Interviewer: The target is VapC ribonuclease Mb0625 from Mycobacterium bovis: MIVDTSAIIAILRDEDDAAAYADALANADVRRLSAASYLECGIVLDSQRDPVISRALDELIEEAEFVVEPVTERQARLARAAYADFGRGSGHPAGLNFGDCLSYALAIDRREPLLWKGNDFGHTGVQRALDRR

The starting antibody Fv is: VH: EVQLVQSGAEVKKPGSSVKVSCKASGYTFTDYYMHWVRQAPGQGLEWIGEINPSSGSTKYNQKFKDRATLTVDKSTSTAYMELSSLRSEDTAVYYCARSLGRFIPLALDVWGQGTLVTVSS VL: DIQMTQSPSSVSASVGDRVTITCKASQSISNDLAWYQQKPGKSPKLLIYKASTLQSGVPSRFSDSGSGTDFTLTISSLQPEDFATYFCQQYKSFPLTFGGGTKVEIK

Here is the predicted structure of the unmutated complex.
């Protein structure tokens, strides 16, 4: 299962639906996070200037045993194609940004479902990890 | 020393409610999920639910969803389990237990001493 | 819900015996399994989690093998303090579910 930044932020900020994302993490056999998404999580959380939430990212990664995946050339090529098809300014309703394209690319490269919050990836045809039980 | 100390045994009539307390000490109460598990006499263990002490967010076993209420008081580091509409089959020892996991479900590493709730017909 | 089927329901054994207890999940739980020991009138005590990790202070005579759906708790040489009831528990998904227990008794 590939995990997007949006799902991690939902858990760490204890958003109303955090429990659904935590359950999805627990149900996965393997949890993968793009190194680009790891950096994006760090930037988003560290900008709050709250050392408690900044440490929580590292604790979640350790607890859930995330595999932090490098961004490969193959993934970069997939991400570039995803931006052409679904990117912000393409006219496509997905409106993927830089980080979204890399999460999408990792999911396609691994042939694994993606866990995300919001509407961005729902229009891309990527397999969604957050199922009805 | 990490400890969970529960309130004393209770005898209740059918149709009433019970509220069991669980006072935590020796760790940061809001950092770990609190679970409630029961054991009927001579029976196995049954999970009731969990609460995040930081947010108050709860998850319940569907069997108890309409009757169980989990709450916390952060100021006293105390968790509470309330079970309503009691029946004789609710006679059990009720345990609070701390999860090893902070973000996802993991094993229960510290248990309270248990609270016997007897529902007499 | 994931059902946990534990066998046998009881074992009669002597001090020094090797005891094995099995636990079967109705679907894959990966290695998200815990074992608990419970003595009469006491609360459960965590022995093993992640199907292989001994909790601090647990003797090395306790071990687990397996993954996915089939797990085995082994007590390599039974001691007097090991006569208790043992429970497996999955924490792969909600609701958390326990095996029915295995009572280890003096022969």
């Amino acid at each position: 299962m590939i995990v997007d930044t949006s799902a991690i932020i939902a858990i760490l900020r204890d958003e109303d639906d955090a429990a659904a994302y935590a359950d999805a993490l627990a149900n996965a056999d393997v949890r993968r996070l793009s190194a680009a998404s790891y950096l994006e999580c760090g930037i988003v959380l560290d900008s709050q200037r709250d050392p408690v939430i900044s440490r929580a990212l590292d604790e979640l990664i350790e607890e859930a045993e995330f595999v932090v995946e490098p961004v490969t050339e193959r993934q970069a090529r997939l991400a570039r194609a995803a931006y052409a098809d679904f990117g912000r300014g393409s006219g496509h309703p997905a409106g993927l940004n830089f980080g979204d394209c890399l999460s999408y690319a990792l999911a396609i490269d691994r042939r694994e479902p993606l866990l995300w919050k919001g509407n961005d990836f729902g229009h891309t045809g990527v397999q969604r990890a957050l199922d009805r039980r | 020393e990490v400890q969970l100390v529960q309130s004393g045994a209770e005898v209740k009539k059918p149709g009433s409610s019970v509220k069991v307390s669980c006072k935590a000490s020796g760790y940061t109460f809001t950092d770990y999920y609190m679970h409630w598990v029961r054991q009927a006499p001579g029976q196995g263990l049954e999970w009731i639910g969990e609460i995040n002490p930081s947010s108050g967010s709860t998850k319940y076993n569907q069997k108890f969803k309409d009757r169980a209420t989990l709450t916390v008081d952060k100021s006293t580091s105390t968790a509470y389990m309330e079970l309503s509409s009691l029946r004789s089959e609710d006679t059990a020892v009720y345990y609070c237990a701390r999860s090893l996991g902070r973000f996802i479900p993991l094993a229960l590493d510290v248990w309270g001493q248990g609270t016997l709730v007897t529902v007499s017909s | 819900d994931i059902q946990m089927t534990q066998s046998p329901s009881s074992v009669s054994a002597s001090v020094g015996d090797r005891v094995t207890i099995t636990c079967k999940a109705s679907q894959s739980i990966s290695n998200d399994l815990a074992w608990y020991q419970q003595k009469p009138g006491k609360s459960p005590k965590l022995l093993i989690y992640k199907a292989s990790t001994l909790q601090s202070g647990v003797p090395s005579r306790f071990s687990d093998s397996g993954s996915g759906t089939d797990f085995t708790l082994t007590i390599s040489s039974l001691q007097p303090e090991d006569f208790a009831t043992y429970f497996c528990q999955q924490y792969k998904s909600f609701p958390l579910t326990f095996g029915g227990g295995t009572k280890v008794e003096i022969k």

Designer: None of these binders has been made or assayed, so every structure and binding outcome is a prediction.

Interviewer: Numbering sequentially along the heavy chain (HC) and light chain (LC), what does HC P105I in CDR-H3 do?

Designer: It is probably inferior by the score. The proline rests against target A26, whereas the isoleucine design cannot be placed reliably. Losing the ring may loosen the loop in this setting. The starting design remains the parent.

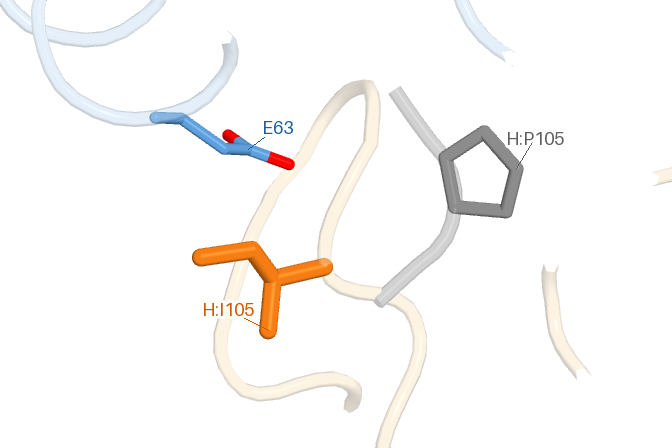
HC P105I near target E63, with the old binder overlaid on the new pose, the old side chain gray, the new one orange and target residues blue. In every panel, a dashed line is a polar contact in that particular model; only those that persist from model to model count as bonds in the text.

Interviewer: What about HC R102V, in the same loop?

Designer: That is far inferior. The arginine forms a salt bridge with target E59, and its backbone hydrogen-bonds to target E63. With valine, no dependable pose emerges, plausibly because a short, neutral side chain cannot pair with that acidic helix.

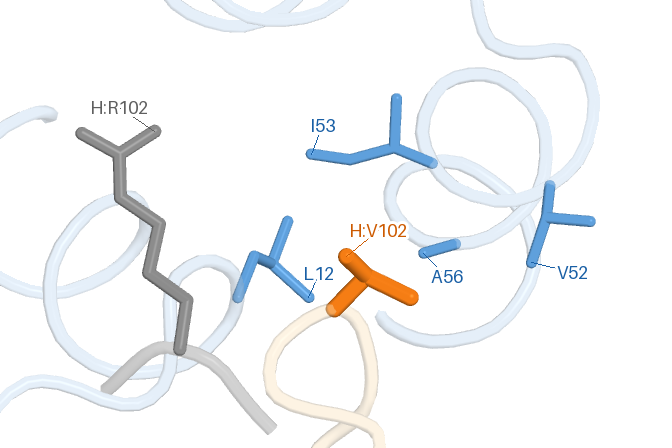
HC R102V with target L12, V52, I53 and A56.

Interviewer: And HC K59W + HC R102L + LC F94H?

Designer: The score puts it far below the parent, and its placement is uncertain. In the parent, HC K59 in CDR-H2 grazes target A19 and D23, and LC F94 in CDR-L3 lies against that same aspartate. Losing the HC R102 salt bridge is again a suspect, though the mutations cannot be separated.

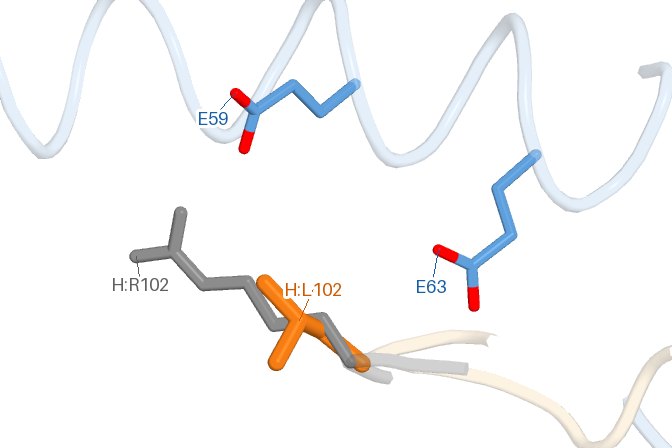
HC R102L with target E59 and E63.

Interviewer: How does HC S55N + HC S99A + HC L106R fare?

Designer: It is superior and becomes the parent. In CDR-H3, HC R106 keeps the leucine's packing against target E63 and adds a hydrogen bond to its backbone, a natural role for a long, positive donor. In CDR-H2, HC N55 only brushes target D14 and E15, giving up the serine's hydrogen bond to D14, but HC S54 gains one. HC position 99 makes no lasting contact either way, and HC P105 leaves target A26. No single mutation can take the credit.

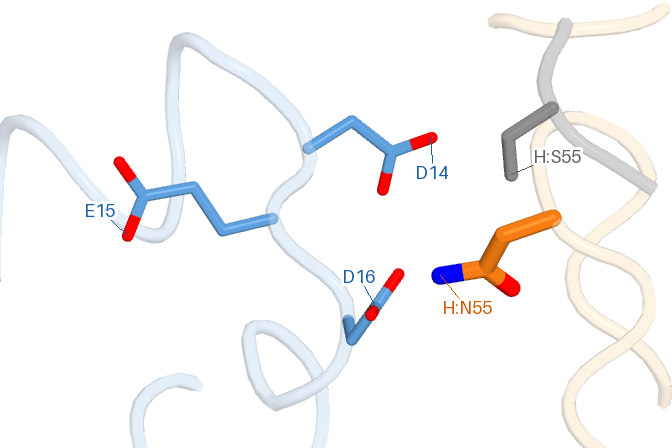
HC S55N with target D14, E15 and D16.

Interviewer: What happens with HC R102H + LC F94H?

Designer: The result is far inferior, with no trustworthy pose. LC F94 only skims target D23 in this parent, so the likelier cause is trading the arginine that pairs with target E59 for a shorter, mostly neutral histidine.

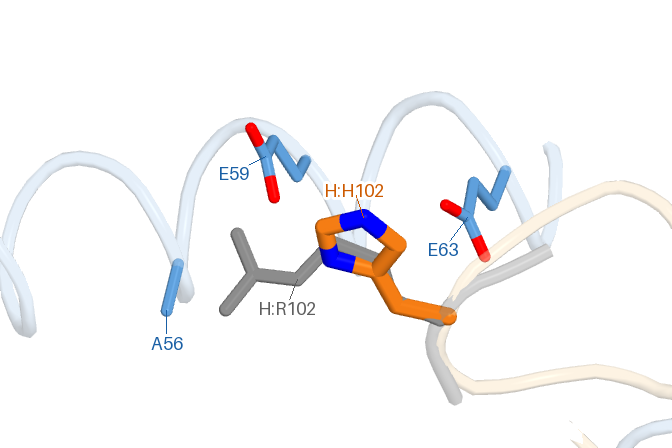
HC R102H with target A56, E59 and E63.

Interviewer: And HC F103H + HC I104K + LC S30K?

Designer: By the score, it is far inferior. In the parent, HC F103 nestles among target I11, L12, A56, E59, L60 and E63, while HC I104 covers target L25, A26, E63 and A64. LC S30 in CDR-L1 hydrogen-bonds to target D29. The mutant has no clear placement, perhaps because polar side chains suit those largely hydrophobic helix faces poorly.

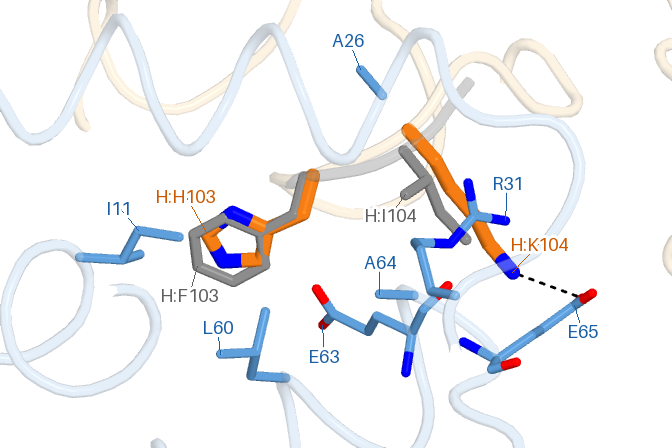
HC F103H + HC I104K with target residues including I11, A26, L60 and E63.

Interviewer: What does the reversion HC R106L do alone?

Designer: It is about level, so the parent stays. Leucine loses the arginine's contacts with target E63, and HC N52 loses a hydrogen bond to target D14. New contacts may compensate: LC K50 reaches target E65 and the E63 backbone, and the LC Y91 backbone bonds to target R133.

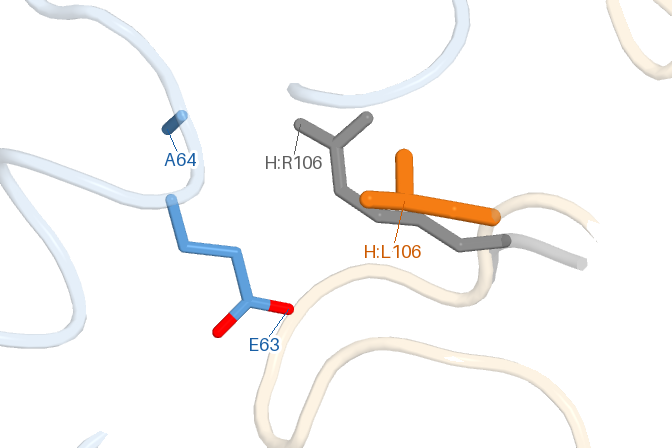
HC R106L with target E63 and A64.

Interviewer: And the double reversion, HC N55S + HC R106L?

Designer: That one is inferior. Leucine hardly reaches target E63, and the pose shifts, carrying HC position 55 from target D14 and E15 toward A19 and D23. HC Y33 and HC S57 gain hydrogen bonds to target D23, but HC K59 loses its salt bridge there, and HC N52 and HC S54 release target D14. The exchange appears unfavorable.

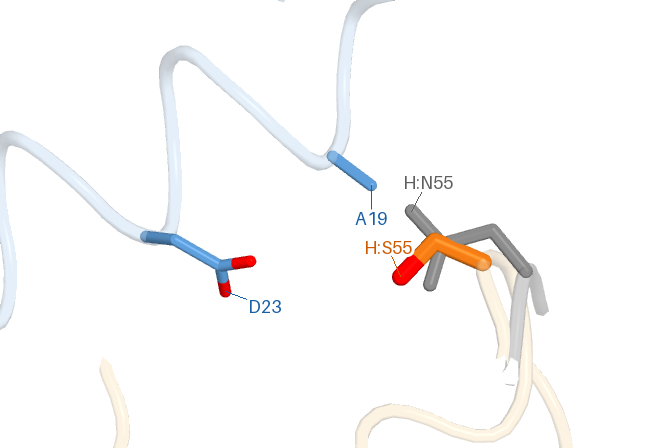
HC N55S with target A19 and D23.

Interviewer: How about HC F103I?

Designer: It ranks far inferior to the parent. The ring's packing between target I11, L12 and the helix carrying L60 gives way to an unresolved pose. Hydrophobicity alone seems insufficient, and a branched side chain probably cannot fill the space of a flat ring.

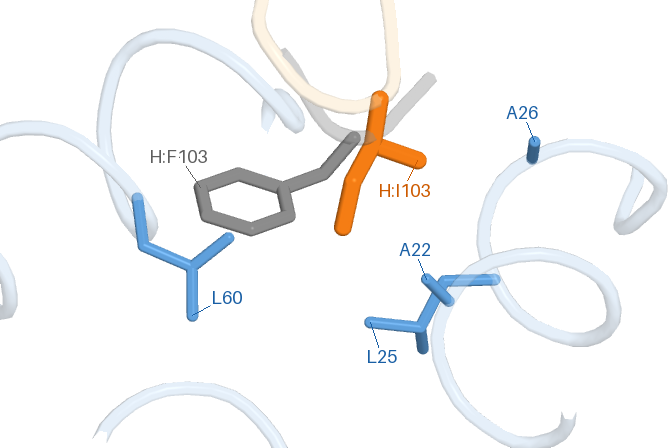
HC F103I with target A22, L25, A26 and L60.

Interviewer: What about HC N55S by itself?

Designer: The score is essentially unchanged, and the parent is kept. Faint contact with target D14 and E15 becomes faint contact with A19, and HC N52 loses its bond to target D14. So either HC N55 or HC R106 can revert here at little cost, but not both.

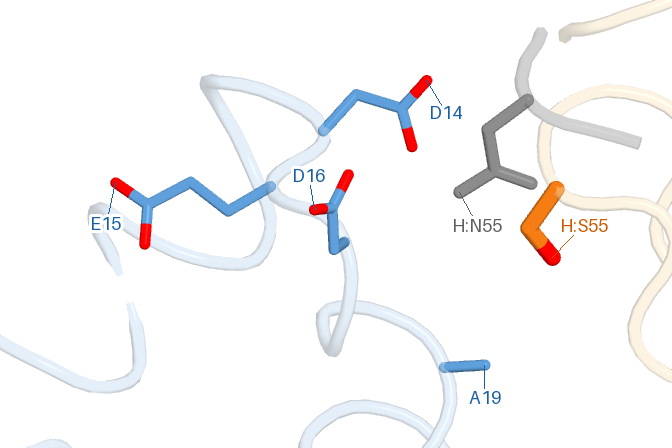
HC N55S with target D14, E15, D16 and A19.

Interviewer: And HC F103P?

Designer: It is far inferior and has no convincing pose. Proline removes the aromatic packing and constrains a backbone that hydrogen-bonds to target E63, and either change could be responsible.

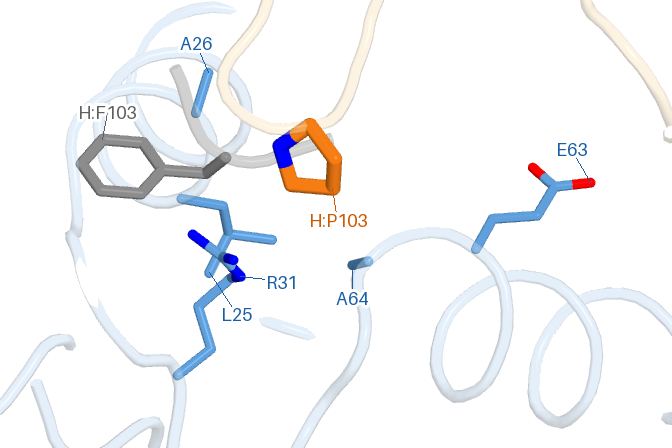
HC F103P with target L25, A26, R31, E63 and A64.

Interviewer: What comes of HC Y33F + HC G101Y + LC K92Y?

Designer: A far inferior design, with uncertain placement. In the parent, HC Y33 in CDR-H1 grazes target A19, and HC G101 grazes target E63. LC K92 in CDR-L3 bonds to the target N27 backbone and pairs with D29. Tyrosine in place of glycine might crowd CDR-H3, but this design does not isolate that.

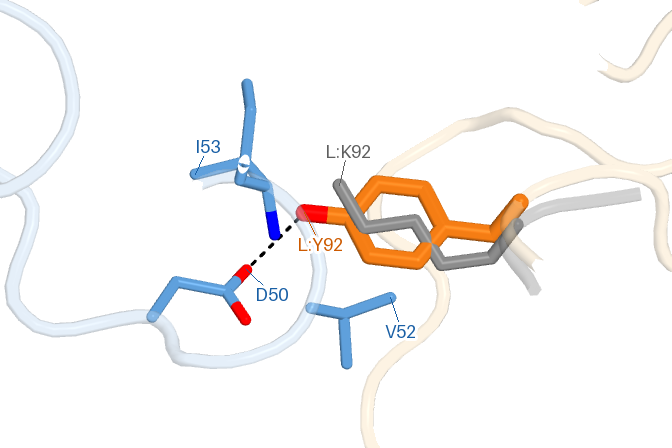
LC K92Y with target D50, V52 and I53.

Interviewer: How does HC F103Y compare?

Designer: It is inferior by the score. Tyrosine retains contact with target I11, L12, L60 and E63 but loses A56 and E59, and the HC R102 salt bridge disappears. The ring seems to preserve the pose, while the added hydroxyl may disturb a close fit.

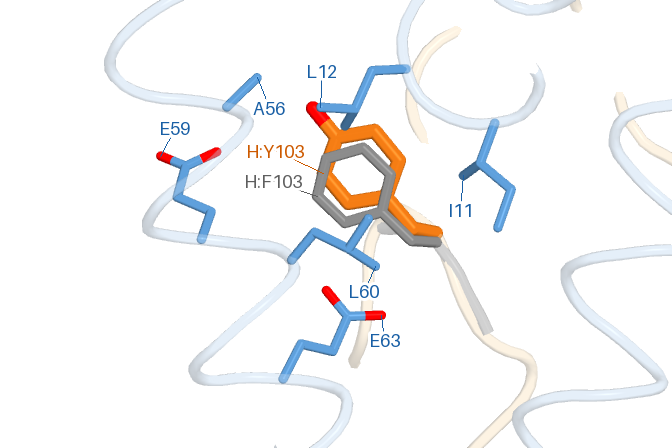
HC F103Y with target I11, L12, A56, E59, L60 and E63.

Interviewer: And LC K50N, in CDR-L2?

Designer: That is inferior too. The lysine sits near target R31, so removing its charge might be expected to help, yet the asparagine design lacks a reliable pose. The contacts do not explain this result.

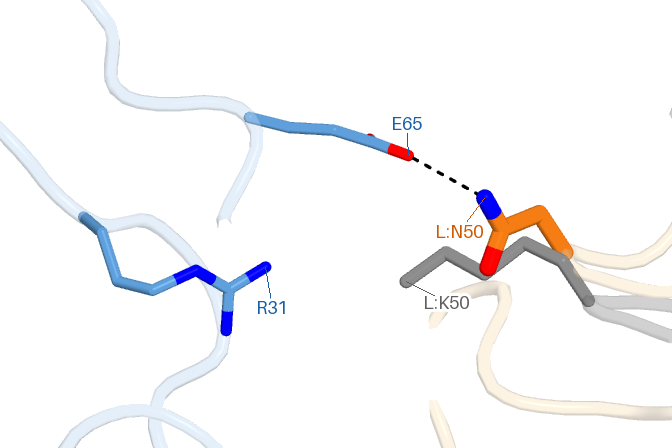
LC K50N with target R31 and E65.

Interviewer: What about HC N52R + HC F103G + HC P105G?

Designer: It comes out far inferior and cannot be positioned with confidence. It replaces the CDR-H2 asparagine that bonds to target D14 and removes the HC F103 ring. HC P105 has no stable contact to lose, but the glycines may make the loop too flexible.

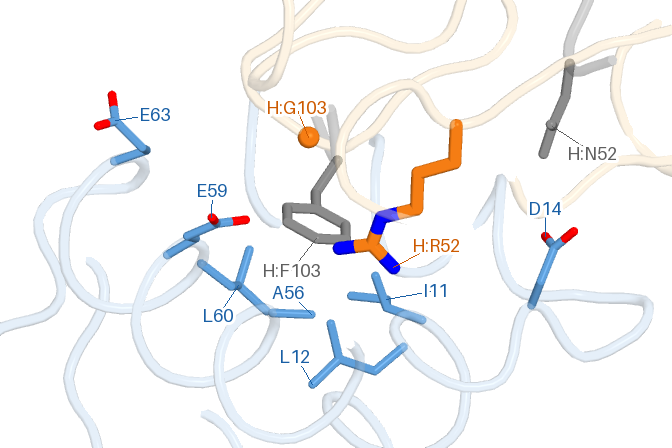
HC F103G + HC N52R with target residues including I11, L12, D14 and L60.

Interviewer: And LC K92F + LC F94K?

Designer: It roughly ties with the parent and is not carried forward. LC F92 gives up the bonds to target N27 and D29, only brushing N27 and R133, while LC position 94 still skims target D23. Some HC contacts also go, including the HC K59 salt bridge. These peripheral charge pairs appear dispensable.

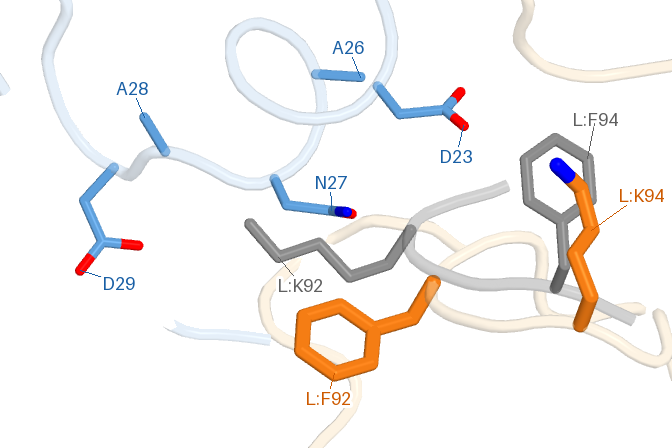
LC K92F + LC F94K with target D23, A26, N27, A28 and D29.

Interviewer: What does HC P105I do on the present parent?

Designer: Here it is far superior and becomes the parent. The proline has no steady contact, whereas isoleucine packs against target E63 and hydrogen-bonds to it through its backbone. Unlike proline, it has a backbone NH to donate, which may explain the gain even though HC F103 loses contact with target A56. The same mutation is probably inferior in the starting design, so context seems to matter.

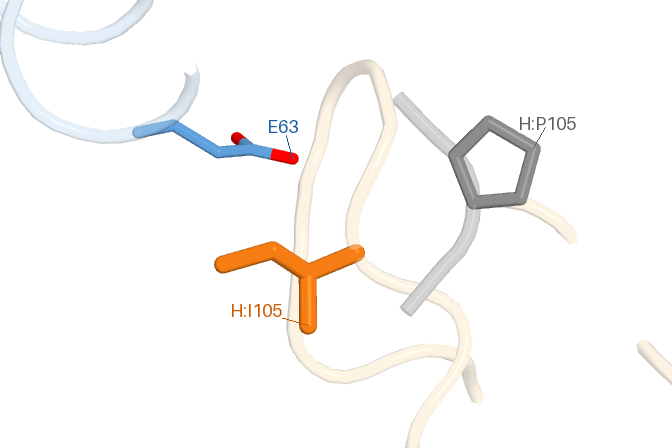
HC P105I with target E63.

Interviewer: And HC N55S + HC A99S?

Designer: Slightly superior, so both reversions are kept. HC position 55 still just grazes target D14, and HC position 99 still has no lasting contact, leaving the small gain unexplained.

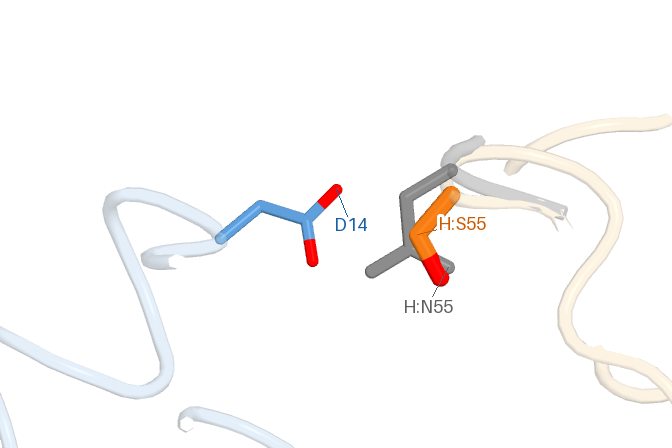
HC N55S with target D14.

Interviewer: Which design is best overall?

Designer: That one, which amounts to the starting design with HC P105I + HC L106R: VH: EVQLVQSGAEVKKPGSSVKVSCKASGYTFTDYYMHWVRQAPGQGLEWIGEINPSSGSTKYNQKFKDRATLTVDKSTSTAYMELSSLRSEDTAVYYCARSLGRFIIRALDVWGQGTLVTVSS VL: DIQMTQSPSSVSASVGDRVTITCKASQSISNDLAWYQQKPGKSPKLLIYKASTLQSGVPSRFSDSGSGTDFTLTISSLQPEDFATYFCQQYKSFPLTFGGGTKVEIK

It is far superior to the start by the score, with a moderately confident predicted interface. Only HC R106 distinguishes it from the first HC P105I design, which suggests that the isoleucine's benefit depends on the neighboring arginine.

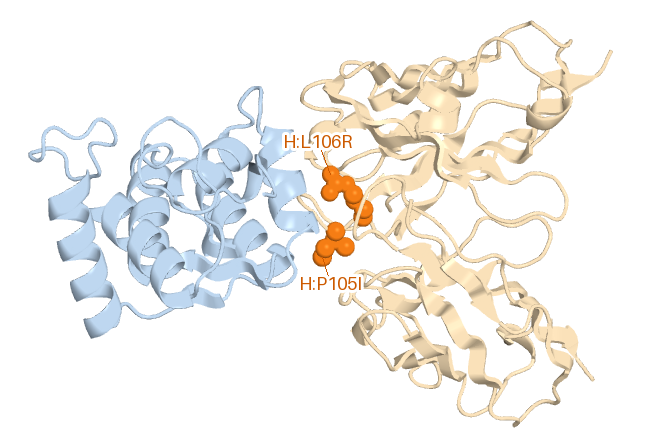
The whole final complex, with the target pale blue, the binder pale orange and the side chains that differ from the start as orange spheres.

Interviewer: What does this target want from a binder?

Designer: The predictions favor a CDR-H3 whose backbone, from HC position 102 through 105, hydrogen-bonds to target E63. They favor arginine at HC 102 to pair with target E59, phenylalanine at HC 103 against target I11, L12 and L60, and isoleucine at HC 105 together with arginine at HC 106. A hydrophobic HC I104 appears to suit target A26 and A64, though it is never varied alone.

Around that core, polar contacts seem more negotiable: HC S54 with target D14, HC K59 with target D23, and LC S30 and LC K92 with target D29. For predicted binding, avoid shorter, neutral residues at HC 102, asparagine at LC 50, and replacing HC F103, where even tyrosine falls short.